Substitutions in a minibinder against an MFS protein

The target is a major facilitator superfamily (MFS) profile domain-containing protein from Micrococcales.

Target sequence: MSRSTILRQFAAGVFLVNAVPHGVAGVQGRRFPSPFARPPGRGLSSPTVNVAWSALNAAAGAALLRRDRTTGENAAVGAGAAIMAIFLSLYFEKSDRD

Starting binder sequence: MKKEKIKEIRKKLPKLFKKAIEIAVNGPAGDEEELEKLKDEAIESVEETIEAILEDEDEDEDDDEEIIEVLLEKLLLLVVIDIAEQILYFKSSR

In silico complex, binder last:
Amino acid sequence: MSRSTILRQFAAGVFLVNAVPHGVAGVQGRRFPSPFARPPGRGLSSPTVNVAWSALNAAAGAALLRRDRTTGENAAVGAGAAIMAIFLSLYFEKSDRD
Amino acid sequence: MKKEKIKEIRKKLPKLFKKAIEIAVNGPAGDEEELEKLKDEAIESVEETIEAILEDEDEDEDDDEEIIEVLLEKLLLLVVIDIAEQILYFKSSR
């Protein structure tokens, strides 16, 4: 029970942060990679697909968040969000240098 | 029948997660074909889950909770694949 709950809160953090780059790219009218792009690993998805994926990520994250979270569950949400945010930051830093 | 289909879908999930994480962490050098297969399997799995939800809208609530949980797990798999896609794209753009 507690392991499953912790993993769900970790996942919530990941979903919420993952919505950010897709939402930003989408509202800026930019193409951006997504799981639906072709060809795999090189393709980009339309701004509309990125907005839709962003919304789905936000909804999934919101659905997973519990209102009565324990300290451990709050830490799990924070860890998922932080790991994802750091990962995205490192990517944008590398892309910016080029 | 629905429950057994869901159990089969969930049974494959740990292996798919492990592979997606390996590609995201290690990078896909030589693994583009494997990423394509993983994406196809993940998308097909989501489609199967959604189809099961639509076919059984008028059944009991216990199935709905399990199906929603499975869908969320599949969406998380797609997030890991999303990470792998971004890694590949930004490496290739250098």
């Amino acid at each position: 029970m507690s392991r499953s709950t912790i993993l769900r809160q970790f996942a919530a953090g990941v979903f919420l942060v993952n919505a950010v780059p897709h939402g930003v790219a989408g509202v800026q009218g930019r193409r951006f990679p997504s799981p639906f792009a072709r060809p795999p690993g090189r393709g980009l998805s339309s701004p509309t697909v990125n907005v839709a994926w962003s919304a789905l990520n936000a909804a999934a994250g919101a659905a997973l968040l519990r209102r009565d979270r324990t300290t451990g569950e709050n830490a799990a949400v924070g860890a998922g969000a932080a790991i994802m945010a750091i990962f995205l930051s490192l990517y944008f830093e590398k892309s910016d240098r080029d | 029948m629905k429950k057994e289909k869901i159990k089969e879908i969930r049974k494959k999930l740990p292996k798919l997660f492990k592979k997606a994480i390996e590609i995201a962490v290690n990078g896909p050098a030589g693994d583009e074909e494997e990423l394509e297969k993983l994406k196809d399997e993940a998308i097909e799995s989501v489609e199967e889950t959604i189809e099961a939800i639509l076919e059984d809208e008028d059944e009991d609530e216990d199935d709905d909770e399990e199906i929603i949980e499975v869908l969320l797990e599949k969406l998380l798999l797609l997030v890991v694949i999303d990470i792998a896609e971004q890694i590949l794209y930004f490496k290739s753009s250098r």

All structures and changes in binding described here are computed predictions, not laboratory measurements.

Q: What happens when the binder's third helix takes I to M at position 83 and L to M at position 88?

A: The variant ranks about the same, so the starting sequence remains the working design. Position 83 still lies against target M84 and F87, and position 88 against target G41. Flexible, nonpolar methionine seems to do the same job as the branched residues.

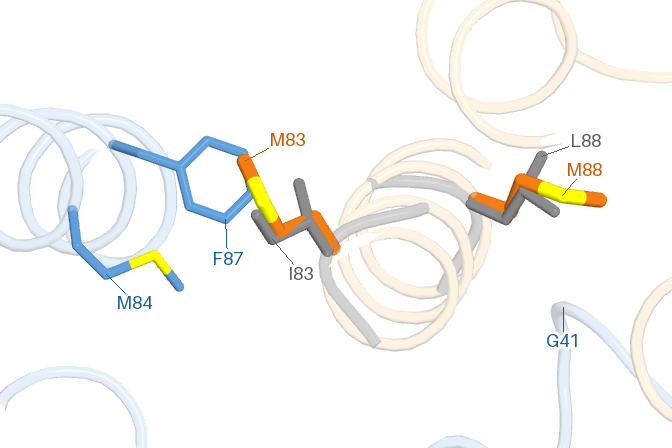
I to M at position 83 and L to M at position 88, with old side chains gray, new ones orange, and target G41, M84 and F87 blue. Each close-up shows one of several predicted models, with close polar atoms joined by dashes; the text goes by what most predictions agree on, which may be fewer bonds.

Q: What about E to K at position 36, with E to I at positions 69 and 85?

A: The predicted effect is negative, and the variant cannot be placed reliably on the target. Previously, binder E69 forms a salt bridge with target R8, while binder E36 and E85 touch target P40, and E85 hydrogen-bonds to the target's G41 backbone. Isoleucine's side chain can make neither polar link, a plausible cost, though no substitution is isolated.

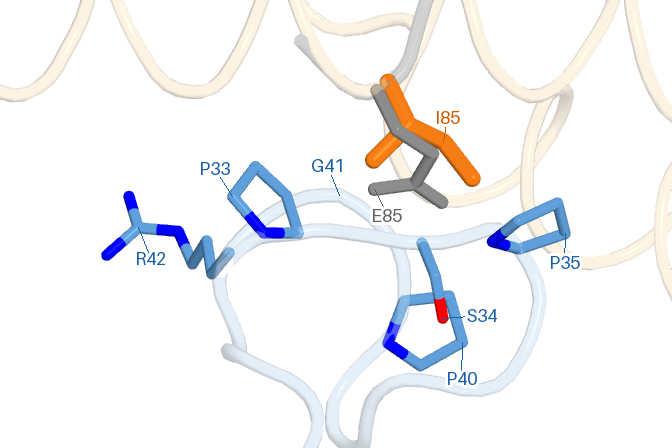
E to I at position 85, with target S34, P40 and G41.

Q: How do L to M at positions 72 and 88 and F to H at position 90 fare?

A: The calculation is indifferent, and none is kept. Binder M72 retains target L64 but loses A60. Binder H90 adds hydrogen bonds to target Y91 and S95, while binder I87 loses target F87. Gains and losses may cancel.

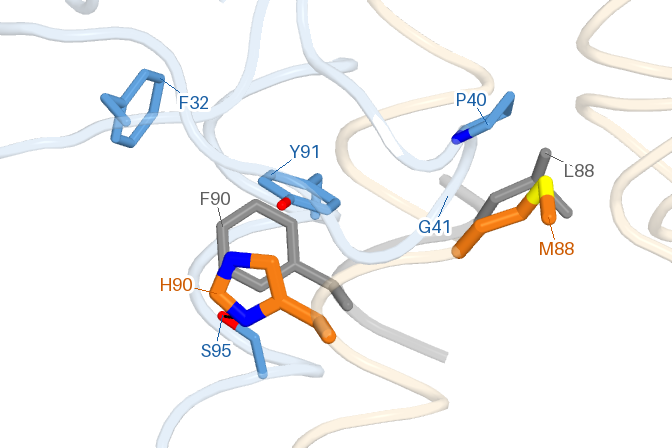
F to H at position 90 and L to M at position 88, with target G41, Y91 and S95.

Q: What follows from L to I at position 76 and I to M at position 83?

A: The ranking holds steady, and the working design stands. Binder I76 touches target F15 but no longer A11, and binder M83 keeps the old neighbors. The reduced packing appears tolerable.

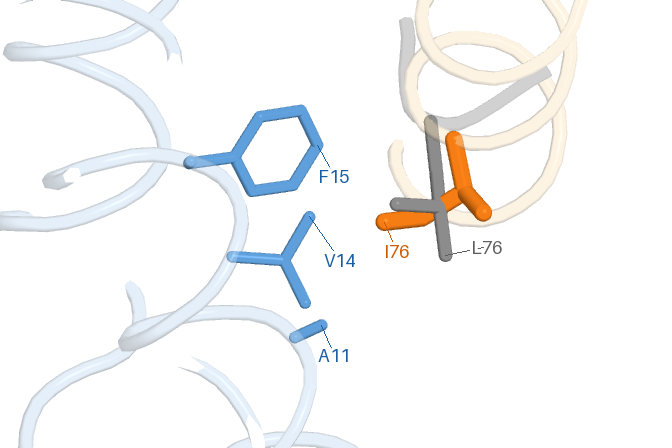
L to I at position 76, with target A11, V14 and F15.

Q: What if V to S at position 79, D to F at position 82 and F to L at position 90 come together?

A: This variant is disfavored by the calculation, which finds no dependable bound arrangement. In the working design, V79 rests on target F15 and N18, F90 meets target Y91 and S95, and D82 hydrogen-bonds to target N18, H22 and W53. Phenylalanine cannot supply those bonds, making position 82 a likely cause, although the other substitutions may contribute.

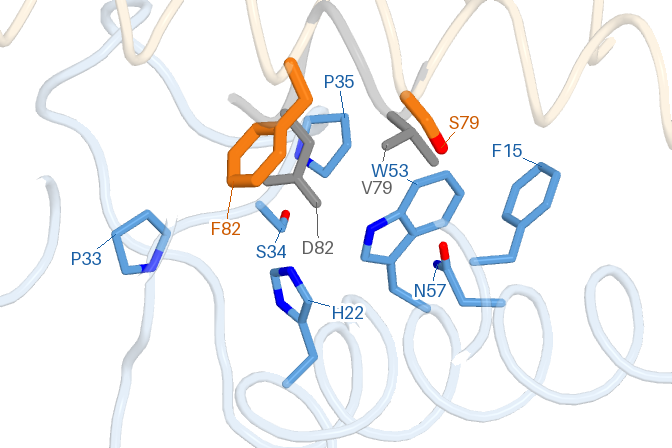
D to F at position 82 and V to S at position 79, with target F15, H22 and W53.

Q: What does I to M at position 83 do alone?

A: Its predicted effect is neutral, and it is not adopted. Either side chain covers target M84 and F87, suggesting that this nonpolar patch accepts several shapes.

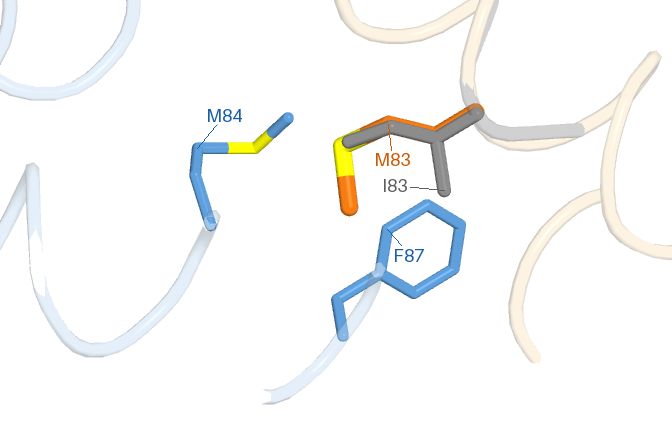
I to M at position 83, with target M84 and F87.

Q: How about L to T at position 35 and I to F at position 81?

A: The variant ranks level with the working design, which stays. Binder T35, on the second helix, still meets target P40, but F81 loses isoleucine's contact with target P35. Shifts elsewhere, including binder I43 reaching target F36, may compensate.

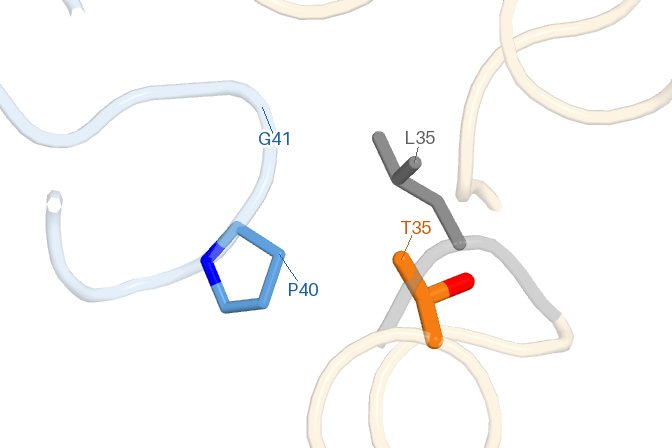
L to T at position 35, with target P40 and G41.

Q: What comes of E to D at position 69?

A: The calculation has no preference, so glutamate stays. The shorter acid still pairs with target R8, and binder E65 joins in. Charge may matter more here than length.

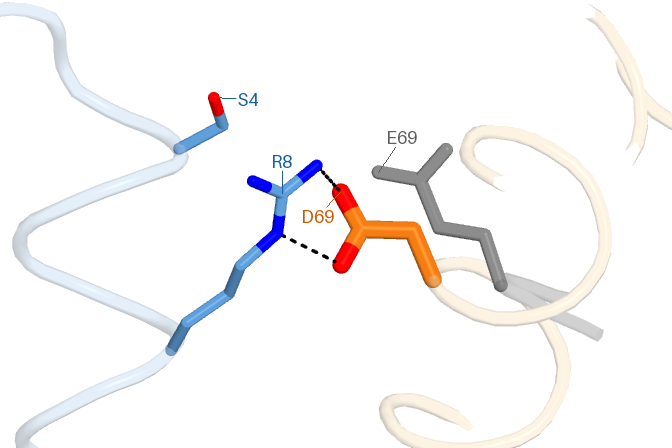
E to D at position 69, with target S4 and R8.

Q: How do I to V at position 83, Q to M at position 86 and F to R at position 90 fare?

A: The variant ranks better and becomes the working design. Where binder Q86 touches only target F32, M86 also reaches target F87, L88 and Y91, and its backbone hydrogen-bonds to Y91. Binder V83 keeps the old contacts, while R90 bonds to the target's Y91 backbone and adds contact with K94. Methionine plausibly suits this largely aromatic pocket better than polar glutamine, but the credit belongs to the set.

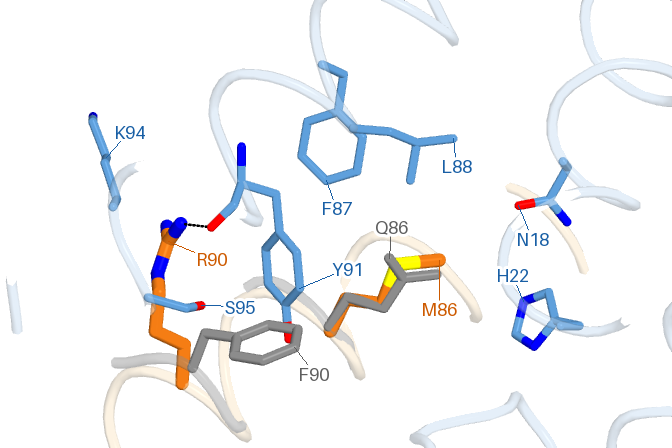
Q to M at position 86 and F to R at position 90, with target F87, L88, Y91 and K94.

Q: What does L to Y at position 75 do?

A: It ranks worse and is dropped. Leucine, on the third helix, lies against target F15 and L56, and tyrosine adds target W53 and A60. However, binder L72, L78 and V79 lose target A60, P35 and W53, respectively. The larger ring seems to gain contacts at its neighbors' expense.

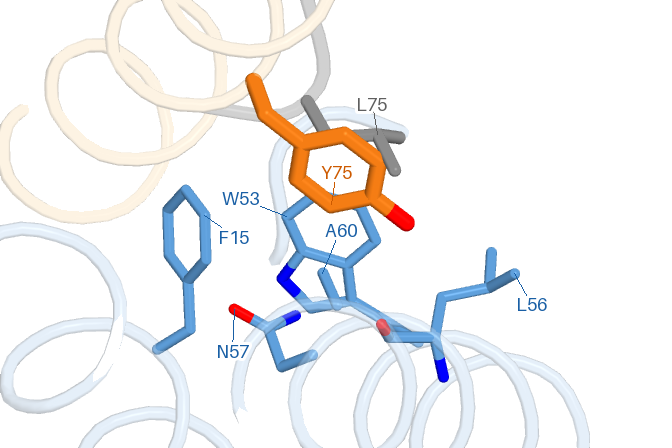
L to Y at position 75, with target F15, W53, L56 and A60.

Q: What about E to A at position 32 and E to N at position 85?

A: The calculation disfavors the pair, so both glutamates stay. Binder A32 gives up the salt bridge to target R42 and only grazes P40. Binder N85 bonds to the backbone of target S34 and G41 but leaves P40, and the bridge from binder D40 to target R38 also goes. This arginine-bearing target loop probably prefers acidic partners.

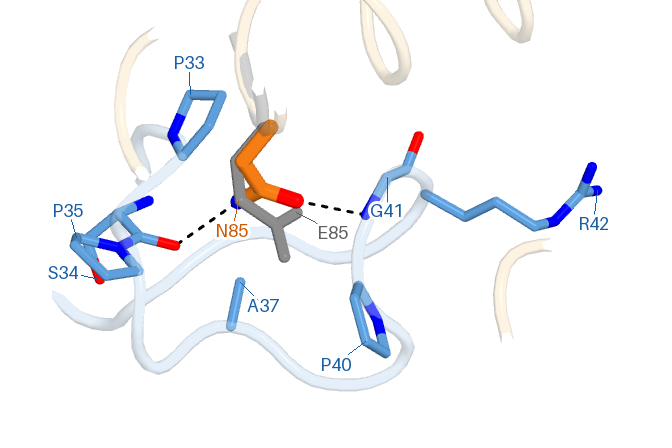
E to N at position 85, with target S34, P40, G41 and R42.

Q: What results from E to Q at position 36 and S to R at position 92?

A: The ranking is essentially unchanged, and neither is retained. Binder Q36 keeps target P40 but loses a salt bridge to R38. Binder R92 gains a hydrogen bond to the target's P40 backbone, perhaps offset by repulsion from target R42.

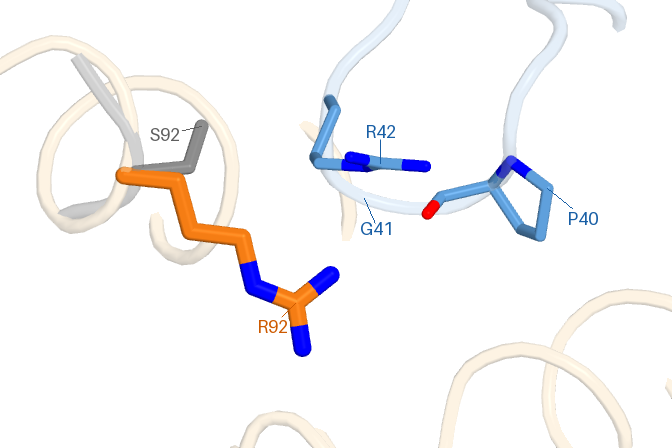
S to R at position 92, with target P40, G41 and R42.

Q: What if M to F at position 86 accompanies R to F at position 90?

A: The predicted effect is negative, and the working design stands. Binder F86 picks up target H22, P33 and F92 but loses both packing and the backbone bond with Y91. Binder F90 lacks arginine's bond to target Y91, and binder R94 loses its bridge to target D98. A rigid ring may fit position 86 less well than methionine, though the pair leaves this unproven.

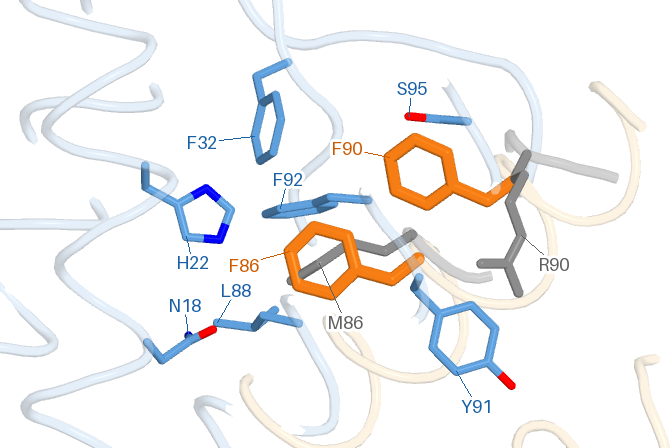
M to F at position 86 and R to F at position 90, with target H22, F32, Y91 and F92.

Q: How does L to M at position 88 fare by itself?

A: It makes no appreciable predicted difference, so leucine stays. Both residues rest on target G41, which has no side chain and probably does little to distinguish them.

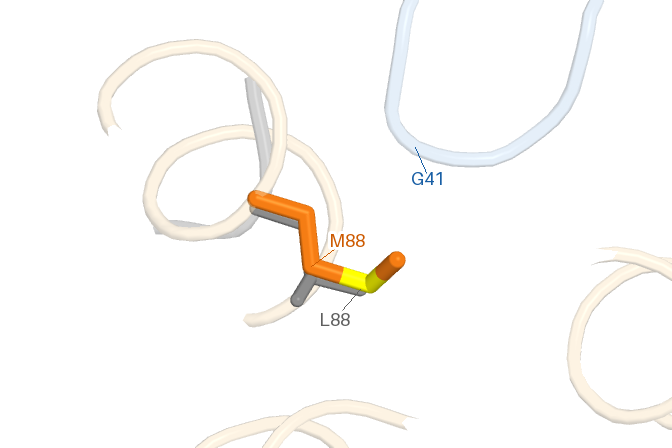
L to M at position 88, with target G41.

Q: What comes of L to F at position 76?

A: The substitution is favored by the calculation and enters the working design. Phenylalanine keeps leucine's contacts with target A11 and F15 and extends to V14. The ring seems to cover this nonpolar helix face more fully than leucine or isoleucine.

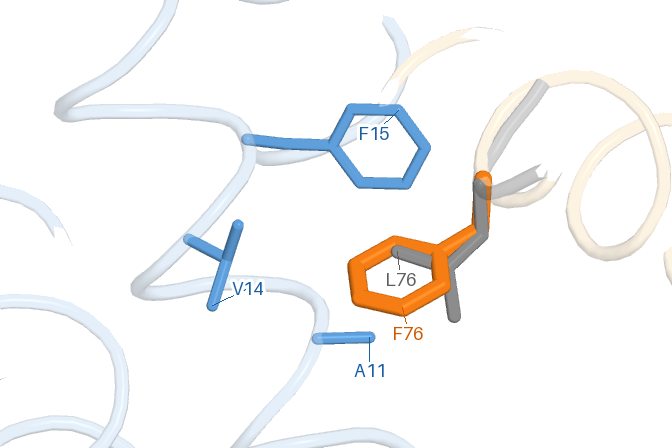
L to F at position 76, with target A11, V14 and F15.

Q: What about E to K at position 73, L to W at position 75 and R to I at position 90?

A: The variant ranks far worse and is set aside. Binder W75 adds target W53, A60 and a hydrogen bond to N57, but binder L72 shifts from target A60 and A63 toward R8 and F15. Position 73 has no lasting target contact either way, and binder I90 still touches target Y91 and K94. The resemblance to the tyrosine variant suggests crowding at position 75, without isolating it.

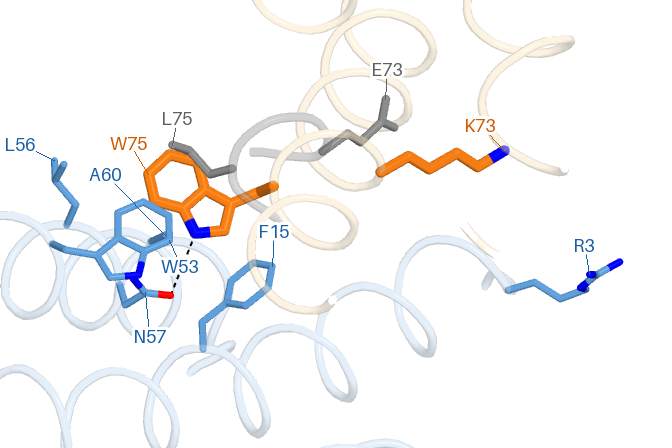
L to W at position 75 and E to K at position 73, with target F15, W53, N57 and A60.

Q: What does R to Y at position 10 do?

A: Its predicted effect is negative, so arginine stays. Neither residue, on the binder's first helix, consistently touches the target, and the contacts do not explain the result.

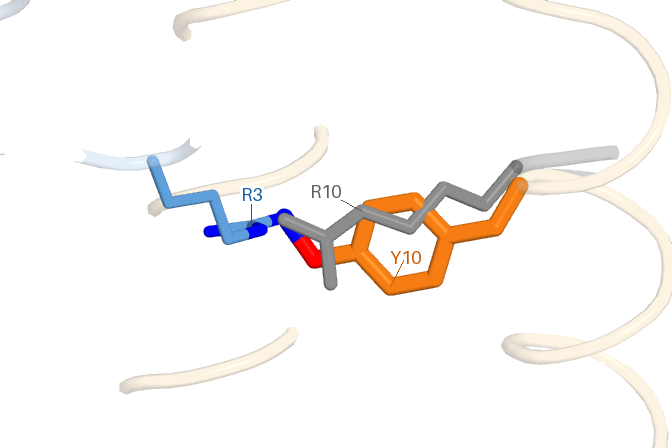
R to Y at position 10, with target R3.

Q: How do P to A at position 14 and R to F at position 90 fare?

A: The predicted effect is positive, and both are kept. Binder F90 retains target Y91 and K94, adds S95, and removes a positive charge beside K94. Position 14 has no stable target contact, but alanine generally suits a helix better than proline. Either substitution could be responsible, since the other variant with R to F at position 90 also changes position 86.

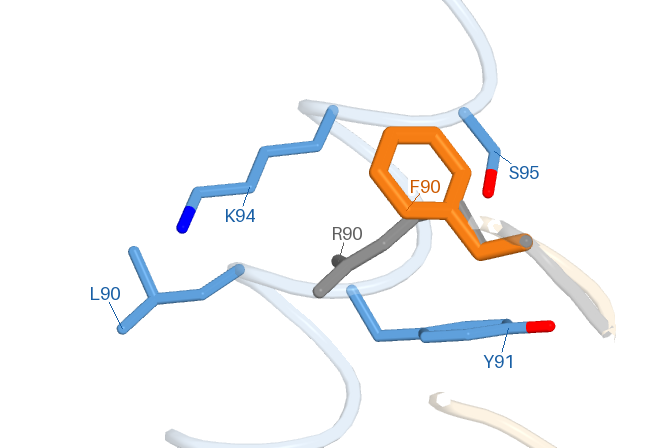
R to F at position 90, with target Y91, K94 and S95.

This working design is the best overall and ranks far better than the start. It carries P to A at position 14, L to F at position 76, I to V at position 83 and Q to M at position 86, with position 90 back at its original phenylalanine.

Final binder sequence: MKKEKIKEIRKKLAKLFKKAIEIAVNGPAGDEEELEKLKDEAIESVEETIEAILEDEDEDEDDDEEIIEVLLEKLFLLVVIDVAEMILYFKSSR

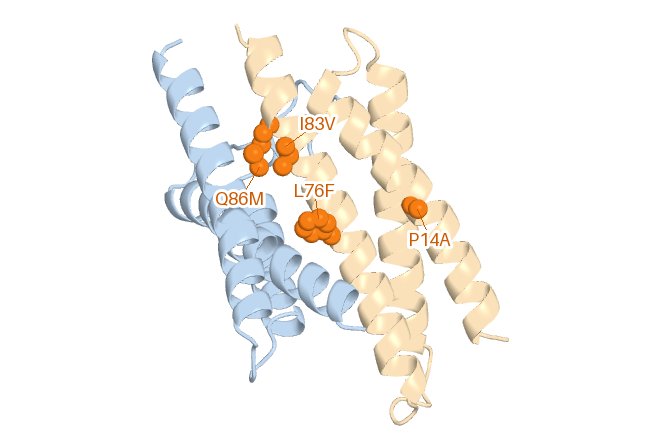
The final complex, with the target pale blue, the binder pale orange, and side chains that differ from the start as orange spheres.

The predictions favor a largely nonpolar face on the binder's third helix, with each side chain sized to its site. That means phenylalanine at 76 for target A11, V14 and F15, leucine at 75 for target F15 and L56, and flexible methionine at 86 among target F32, F87, L88 and Y91. Binder positions 83 and 88 accept more than one nonpolar residue, while the preference at 90 is less certain.

They also favor keeping the binder's polar anchors: D82 for target N18, H22 and W53, an acid at 69 for target R8, and E32 and E85 for the target loop around G41 and R42. The changes to avoid are those found in disfavored variants, chiefly large rings at binder positions 75, 82 or 86, removal of several interface acids together, and tyrosine at position 10.